Student: An arginine stands out at this site, on a helical surface that also carries a tryptophan and tyrosines. The target is a DNA-binding response regulator from a Marinimicrobia bacterium, and the binder is a 63-residue miniprotein.

Target: MRLLLVEDEPAIGSYIQEHFQDLGYSVIWVRTYEDALETAVVEEFDCIILDRRLPDQDGLELCRELRQQGNNTPVLVLTALSGVDQRVEGLHLGADDYLAKPFDMDELAARVQALIRRSSYRNQPNLTIRNITLNSMTRTVTIDQRQVALSNREFLLLEYLMRHADQALTRSQILEHVWEGQQASDTNIVDVYINYIRKKIDIDGQPSNIETVRGYGYRFRYED

Starting binder: MTQAERDEQELDDFRDRILLRAYRAAKRRAGDDDPPAAAENAELSEEDRQELRDFRRRLRERR

Folding the sequences together gives this model.
Amino acid sequence: MRLLLVEDEPAIGSYIQEHFQDLGYSVIWVRTYEDALETAVVEEFDCIILDRRLPDQDGLELCRELRQQGNNTPVLVLTALSGVDQRVEGLHLGADDYLAKPFDMDELAARVQALIRRSSYRNQPNLTIRNITLNSMTRTVTIDQRQVALSNREFLLLEYLMRHADQALTRSQILEHVWEGQQASDTNIVDVYINYIRKKIDIDGQPSNIETVRGYGYRFRYED
Amino acid sequence: MTQAERDEQELDDFRDRILLRAYRAAKRRAGDDDPPAAAENAELSEEDRQELRDFRRRLRERR
Repeated sequence: MRLLLVEDEPAIGSYIQEHFQDLGYSVIWVRTYEDALETAVVEEFDCIILDRRLPDQDGLELCRELRQQGNNTPVLVLTALSGVDQRVEGLHLGADDYLAKPFDMDELAARVQALIRRSSYRNQPNLTIRNITLNSMTRTVTIDQRQVALSNREFLLLEYLMRHADQALTRSQILEHVWEGQQASDTNIVDVYINYIRKKIDIDGQPSNIETVRGYGYRFRYED
Repeated sequence: MTQAERDEQELDDFRDRILLRAYRAAKRRAGDDDPPAAAENAELSEEDRQELRDFRRRLRERR
């Protein structure tokens, strides 16, 4: 397991690096936004631990830049903001989790491990969440072992949502990924496709598999 | 990009146009309002379905 640690404070950085090295991780530690971006372009990591406060730029800009480049490496943000409950989860700049300072090292390690586990789902050719199985090799979807017929764009949209389960995705993110950056497309098409998918995969009397995040976009529900 | 991939892209783009047309029709019936509700009610007419079938057939015949 390889980690990128982006932290400018020497005491904090060495403490985190030593802890994760003792857990068996390979840890690359950089201290600036610019070094983090250069390193993340050249090497692959299983997770990025990112201090929001960096000497040369806001660390959250790294998330945005990586996502624009199609890099979906899990990012855990360390922040001074306690009780990050103020905003609906839908205003992410691409971060996957955050942890307030001061933090417990065992809690940090547990969150990193959870992000890595979720990311391995993102790369699986055969992905199962609850009763829905998606096979990217055959481009097929089954619900309780019953195959469901999807159009190509319905499949790509469902795949994108399922690979980012529990992450709220904006209409613009969905449009850019599934419609490959065709900026002239009407964003209302996303809403239409979501409802067609819901009609095909949802079970009457149960919560939808796809949650609407008001004012933001959509989220695939991971747990019951 | 292969010819099959290009054909699939054309079909997707045509389907999008048809679906957006159904959305606009649903929006007109609803009055003004509520884009999520219009999207829920964007039903394809039989004419829309026939257009999709005809377009798909034309793509197959091009090979």

How do they fit together?

Tutor: All the structures and outcomes here are computed, and none comes from an experiment. That arginine is the target's R153, and it meets D12, D13 and D16 on the binder's first helix. Further along, the binder's L19, L20 and Y23 cover a patch formed by the target's I189, V192, Y193 and Y196. The binder's second helix and the following loop reach toward the target's N195 and K199. Each variant is compared with the template, meaning the best design so far.

Student: What does the binder mutation L19A do?

Tutor: The prediction is about level, so the template stays. Leucine lies against the target's V192, Y193 and Y196, while alanine reaches only Y196. Elsewhere, small gains and losses accompany the change. The larger side chain seems dispensable here.

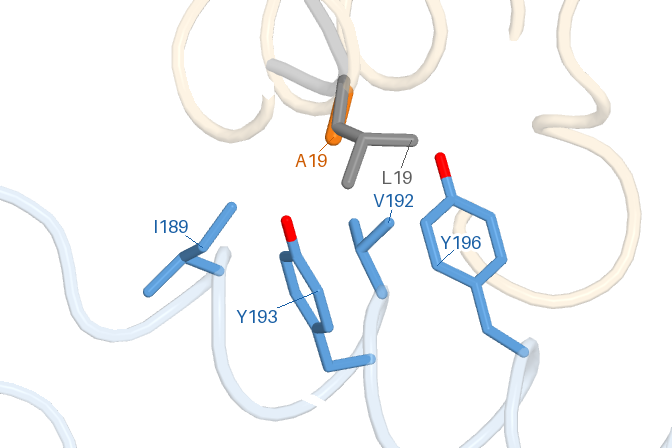
L19A beside the target's I189, V192, Y193 and Y196, with the old side chain gray, the new one orange and target residues blue. Throughout, dashed lines are the polar contacts of just the one model drawn; some don't hold up in repeat predictions, and the text doesn't count them.

Student: And D12Q together with Y23F?

Tutor: That variant is predicted to bind worse. In the template, D12 hydrogen-bonds to the target's N152 and rests against R153, while Y23 touches N188 and V192. The variant cannot be placed reliably, so its contacts are unknown. It removes both a charge and a hydroxyl, and this pair cannot tell us which matters.

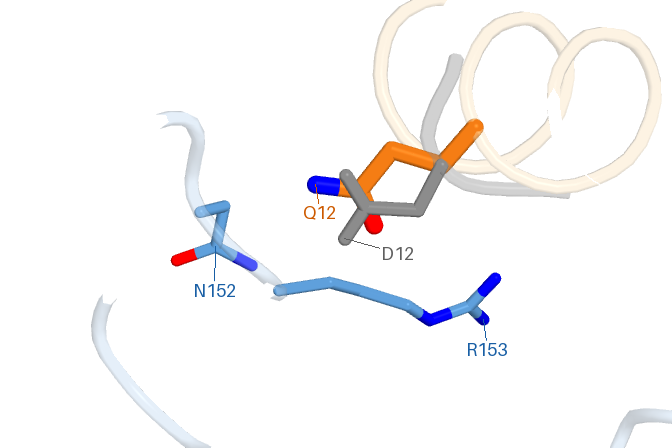
D12Q with the target's N152 and R153.

Student: How about D16N?

Tutor: It comes out far behind in the prediction. D16 forms a salt bridge with the target's R153 and hydrogen-bonds to W179 and Y193. Asparagine is nearly the same size, but it is neutral and replaces an accepting oxygen with a donating amide group. No dependable binding arrangement emerges, which suggests that this cluster needs the carboxylate.

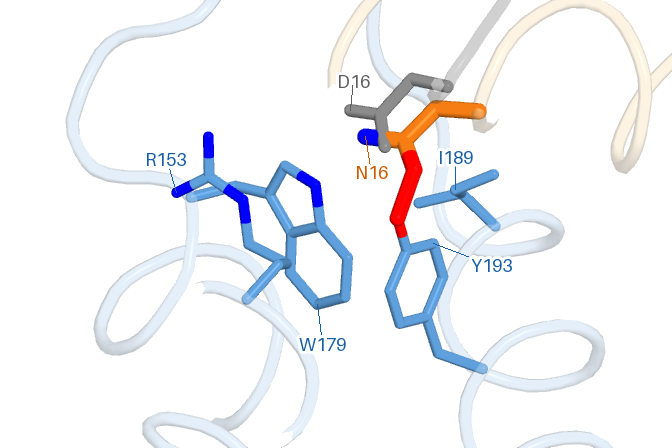
D16N among the target's R153, W179, I189 and Y193.

Student: What happens with P36E?

Tutor: Binding is predicted to improve, and this becomes the template. The proline, in the binder's second helix, has no lasting contact with the target, whereas glutamate forms a salt bridge with the target's R171. The added charge pairing may help, as may taking a proline out of a helix.

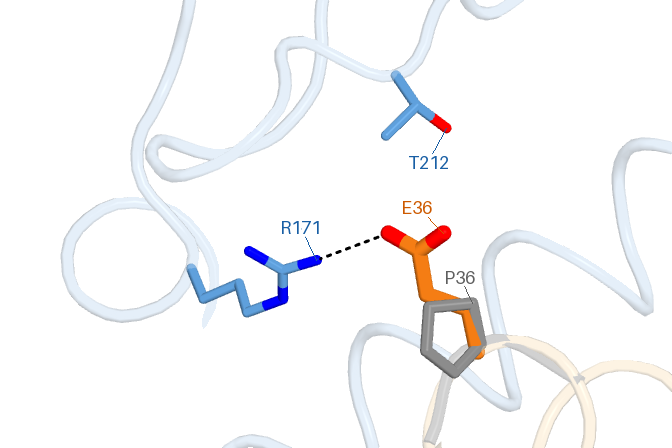
P36E near the target's R171 and T212.

Student: And D12E, which keeps the charge?

Tutor: It falls behind in the prediction. Glutamate makes a salt bridge and a backbone hydrogen bond with the target's R153, but gives up aspartate's hydrogen bond to N152. The binder's E8 also leaves N152, and R15 trades the target's S151 for Y193. I infer that the extra carbon disturbs a close fit, which the new salt bridge does not repay.

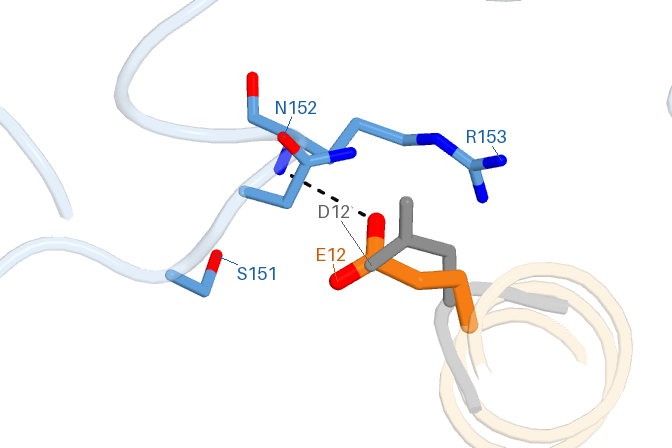
D12E with the target's S151, N152 and R153.

Student: What about A39L?

Tutor: The prediction is for worse binding. Like alanine, leucine sits against the target's D191 and V192, and it adds a backbone hydrogen bond to N195. However, the binder's E40 loses its packing with N195, and A42 loses V192. The extra bulk may nudge its neighbours off the surface.

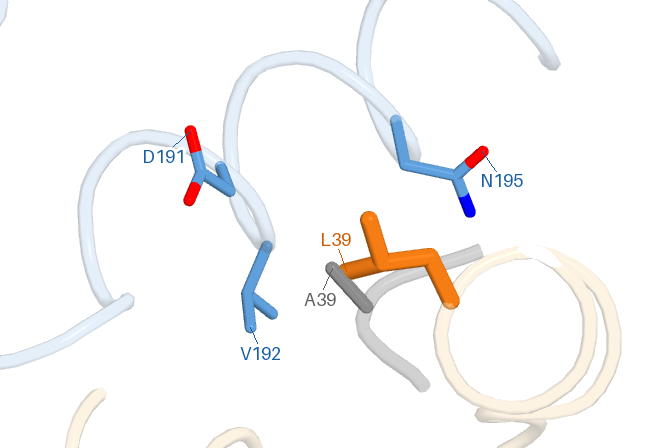
A39L beside the target's D191, V192 and N195.

Student: How do D12Y and E43Y fare together?

Tutor: They come out far behind in the prediction, with no trustworthy placement on the target. Aromatic rings replace both the aspartate that bonds to the target's N152 and the loop glutamate that pairs with K199. Lost charge or crowding could be responsible, and the two mutations cannot be separated.

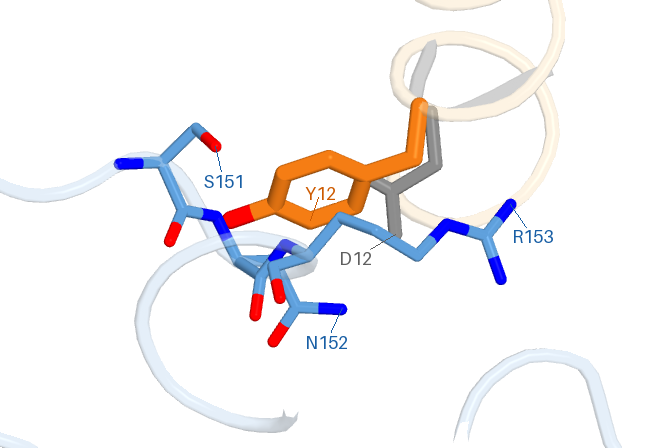
D12Y, with the variant laid onto the earlier design's pose, beside the target's S151, N152 and R153.

Student: And L44F?

Tutor: It is predicted to bind far worse. L44, in the binder's loop, hydrogen-bonds to the target's Y196 through its backbone. Phenylalanine has the same backbone, yet the modelled complex becomes uncertain. The contacts don't explain this, though a rigid ring might be hard to accommodate in the loop.

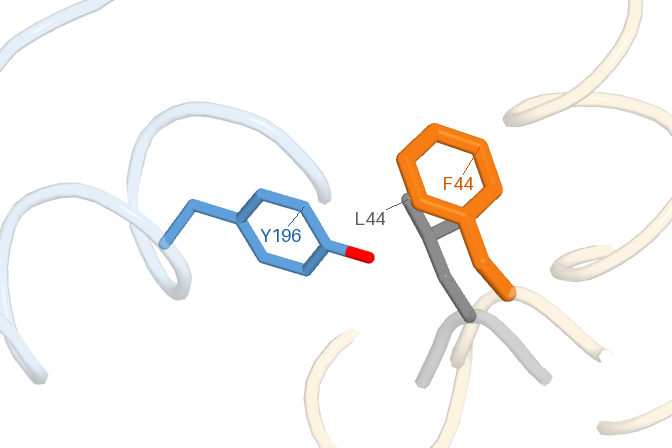
L44F next to the target's Y196.

Student: What does D12Q do alone?

Tutor: This variant lands far behind in the prediction, again without a reliable fit. Glutamine is both longer than aspartate and neutral, so it may suit neither the hydrogen bond to the target's N152 nor the positive R153. D12Q is harmful without Y23F, although the template has changed since that pair, and Y23F's own effect remains unknown.

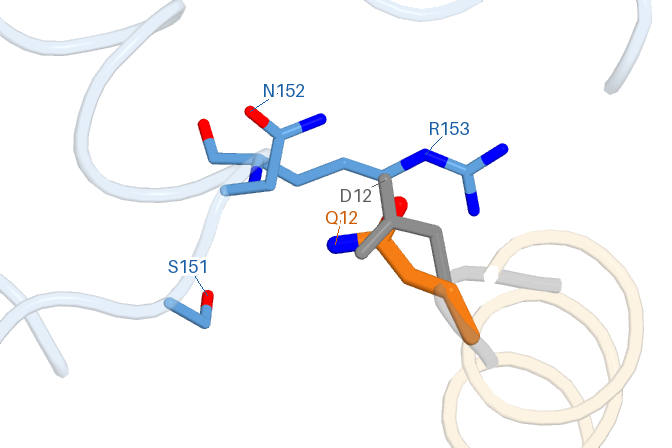
D12Q beside the target's S151, N152 and R153.

Student: How does L20F do?

Tutor: Predicted binding gets worse. Leucine touches the target's I189, and phenylalanine spreads further, onto D186 and N188. Meanwhile, the binder's D16 loses I189 and L19 loses V192. The ring seems to gain a polar rim at the expense of its neighbours' hydrophobic packing.

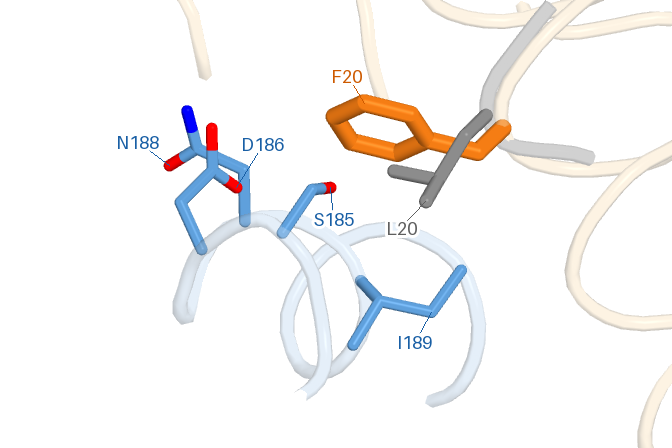
L20F with the target's S185, D186, N188 and I189.

Student: What about E8Q with D13N?

Tutor: The pair comes out ahead in the prediction and is carried forward. Q8 rests against the target's N152 as glutamate did, and N13 hydrogen-bonds to R153 in place of the salt bridge. The binder's L20 picks up D186, while E40 loses its packing with N195. Trimming negative charge may ease repulsion along this acidic helix, but neither mutation can take the credit alone.

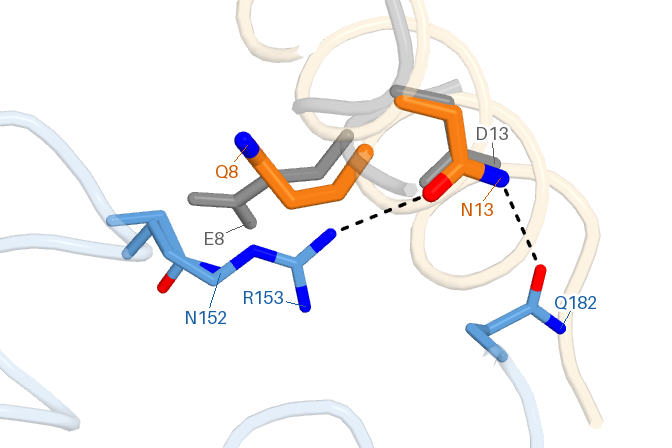
D13N and E8Q with the target's N152, R153 and Q182.

Student: And D12N with E36Y?

Tutor: That variant is predicted to bind far worse, and it has no well-defined position on the target. D12N removes the charge beside the target's N152 and R153. E36 has no persistent partner in this template, so I cannot simply blame a broken salt bridge there. The other substitutions make position 12 my suspect, but this pair does not isolate it.

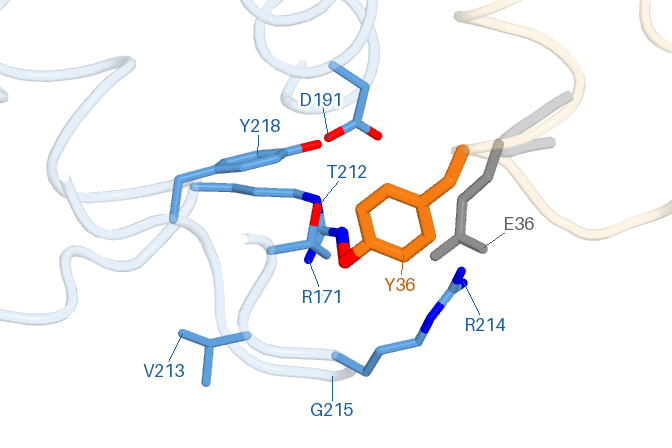
E36Y near target residues including R171, D191, R214 and Y218.

Student: What does L19A do on the current template?

Tutor: This time it comes out ahead in the prediction, and it is kept. Alanine gives up the target's V192 but retains both Y193 and Y196, while the binder's L20 lets go of D186. Earlier, the same mutation held only Y196 and made no clear difference. With P36E, E8Q and D13N present, the helix may settle differently around a small side chain, though the contacts don't establish why.

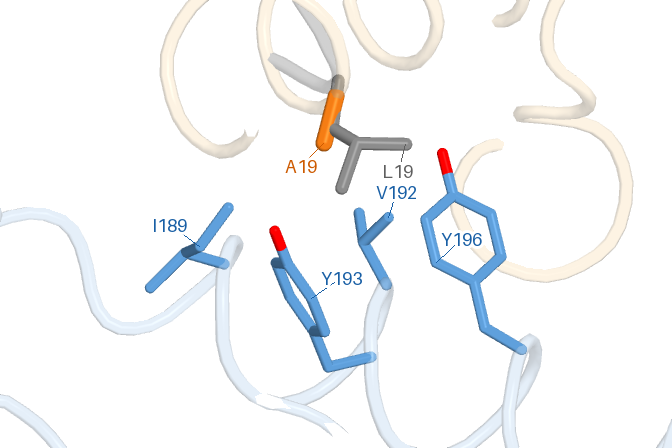
L19A against the target's I189, V192, Y193 and Y196.

Student: And Q9E?

Tutor: The prediction is essentially unchanged, so the template keeps Q9. Glutamine and glutamate both just graze the target's Q182, which probably leaves the charge little to act on.

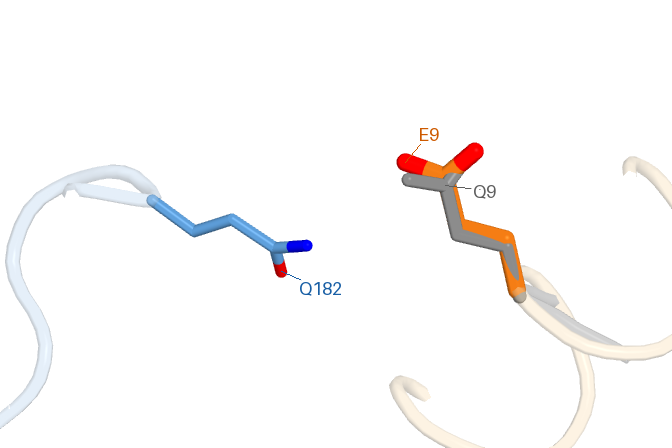
Q9E near the target's Q182, with the old binder laid onto the new pose.

Student: What happens with D32G and L44I?

Tutor: Together they are predicted to bind better, and both are kept. Loop position 32 makes no regular contact with the target as either residue. Where L44 only brushes the target's Y196 in this template, isoleucine settles against it, although the binder's E43 loses its salt bridge to K199. Better packing or a more accommodating glycine loop could explain the gain, and their shares are unknown.

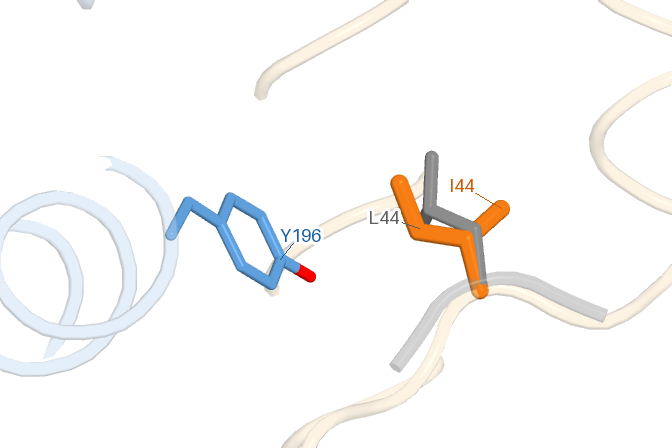
L44I beside the target's Y196.

Student: Which design is best overall?

Tutor: That one, with E8Q, D13N, L19A, D32G, P36E and L44I. It comes out far ahead of the start in the prediction, with a confidently modelled interface.

Final binder: MTQAERDQQELDNFRDRIALRAYRAAKRRAGGDDPEAAAENAEISEEDRQELRDFRRRLRERR

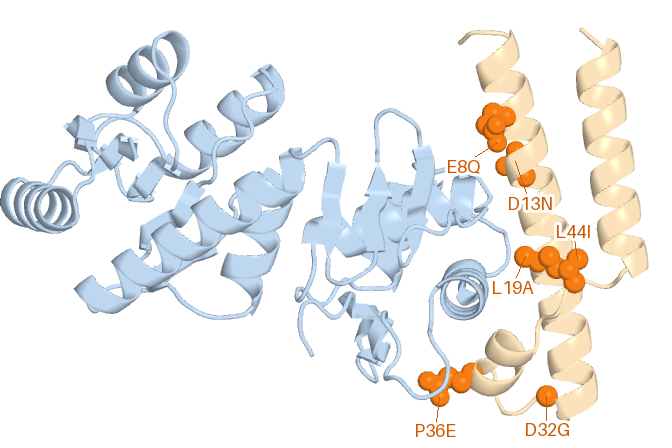
The whole final complex, with the target pale blue, the binder pale orange and side chains that differ from the start as orange spheres.

Student: So what does this target want from a binder?

Tutor: The predictions favor aspartate at binder positions 12 and 16, the first beside the target's N152 and R153, the second bonded to R153, W179 and Y193. Nearby positions 8 and 13 accept neutral amides.

Across the hydrophobic patch, they favor modest side chains: A19 against the target's Y193 and Y196, L20 against I189, A39 against V192 and I44 against Y196. The binder's Y23 lies over N188 and V192, though it is never varied alone. Glutamate suits position 36, where its partner in the final model is the target's R214 rather than R171. The backbones of the binder's E40 and A42 add hydrogen bonds to K199 and Y196.

The predictions argue against lengthening or replacing D12, neutralizing D16, and adding bulk at 20, 39 or 44. An extra contact is not enough if it costs the neighbouring residues their fit.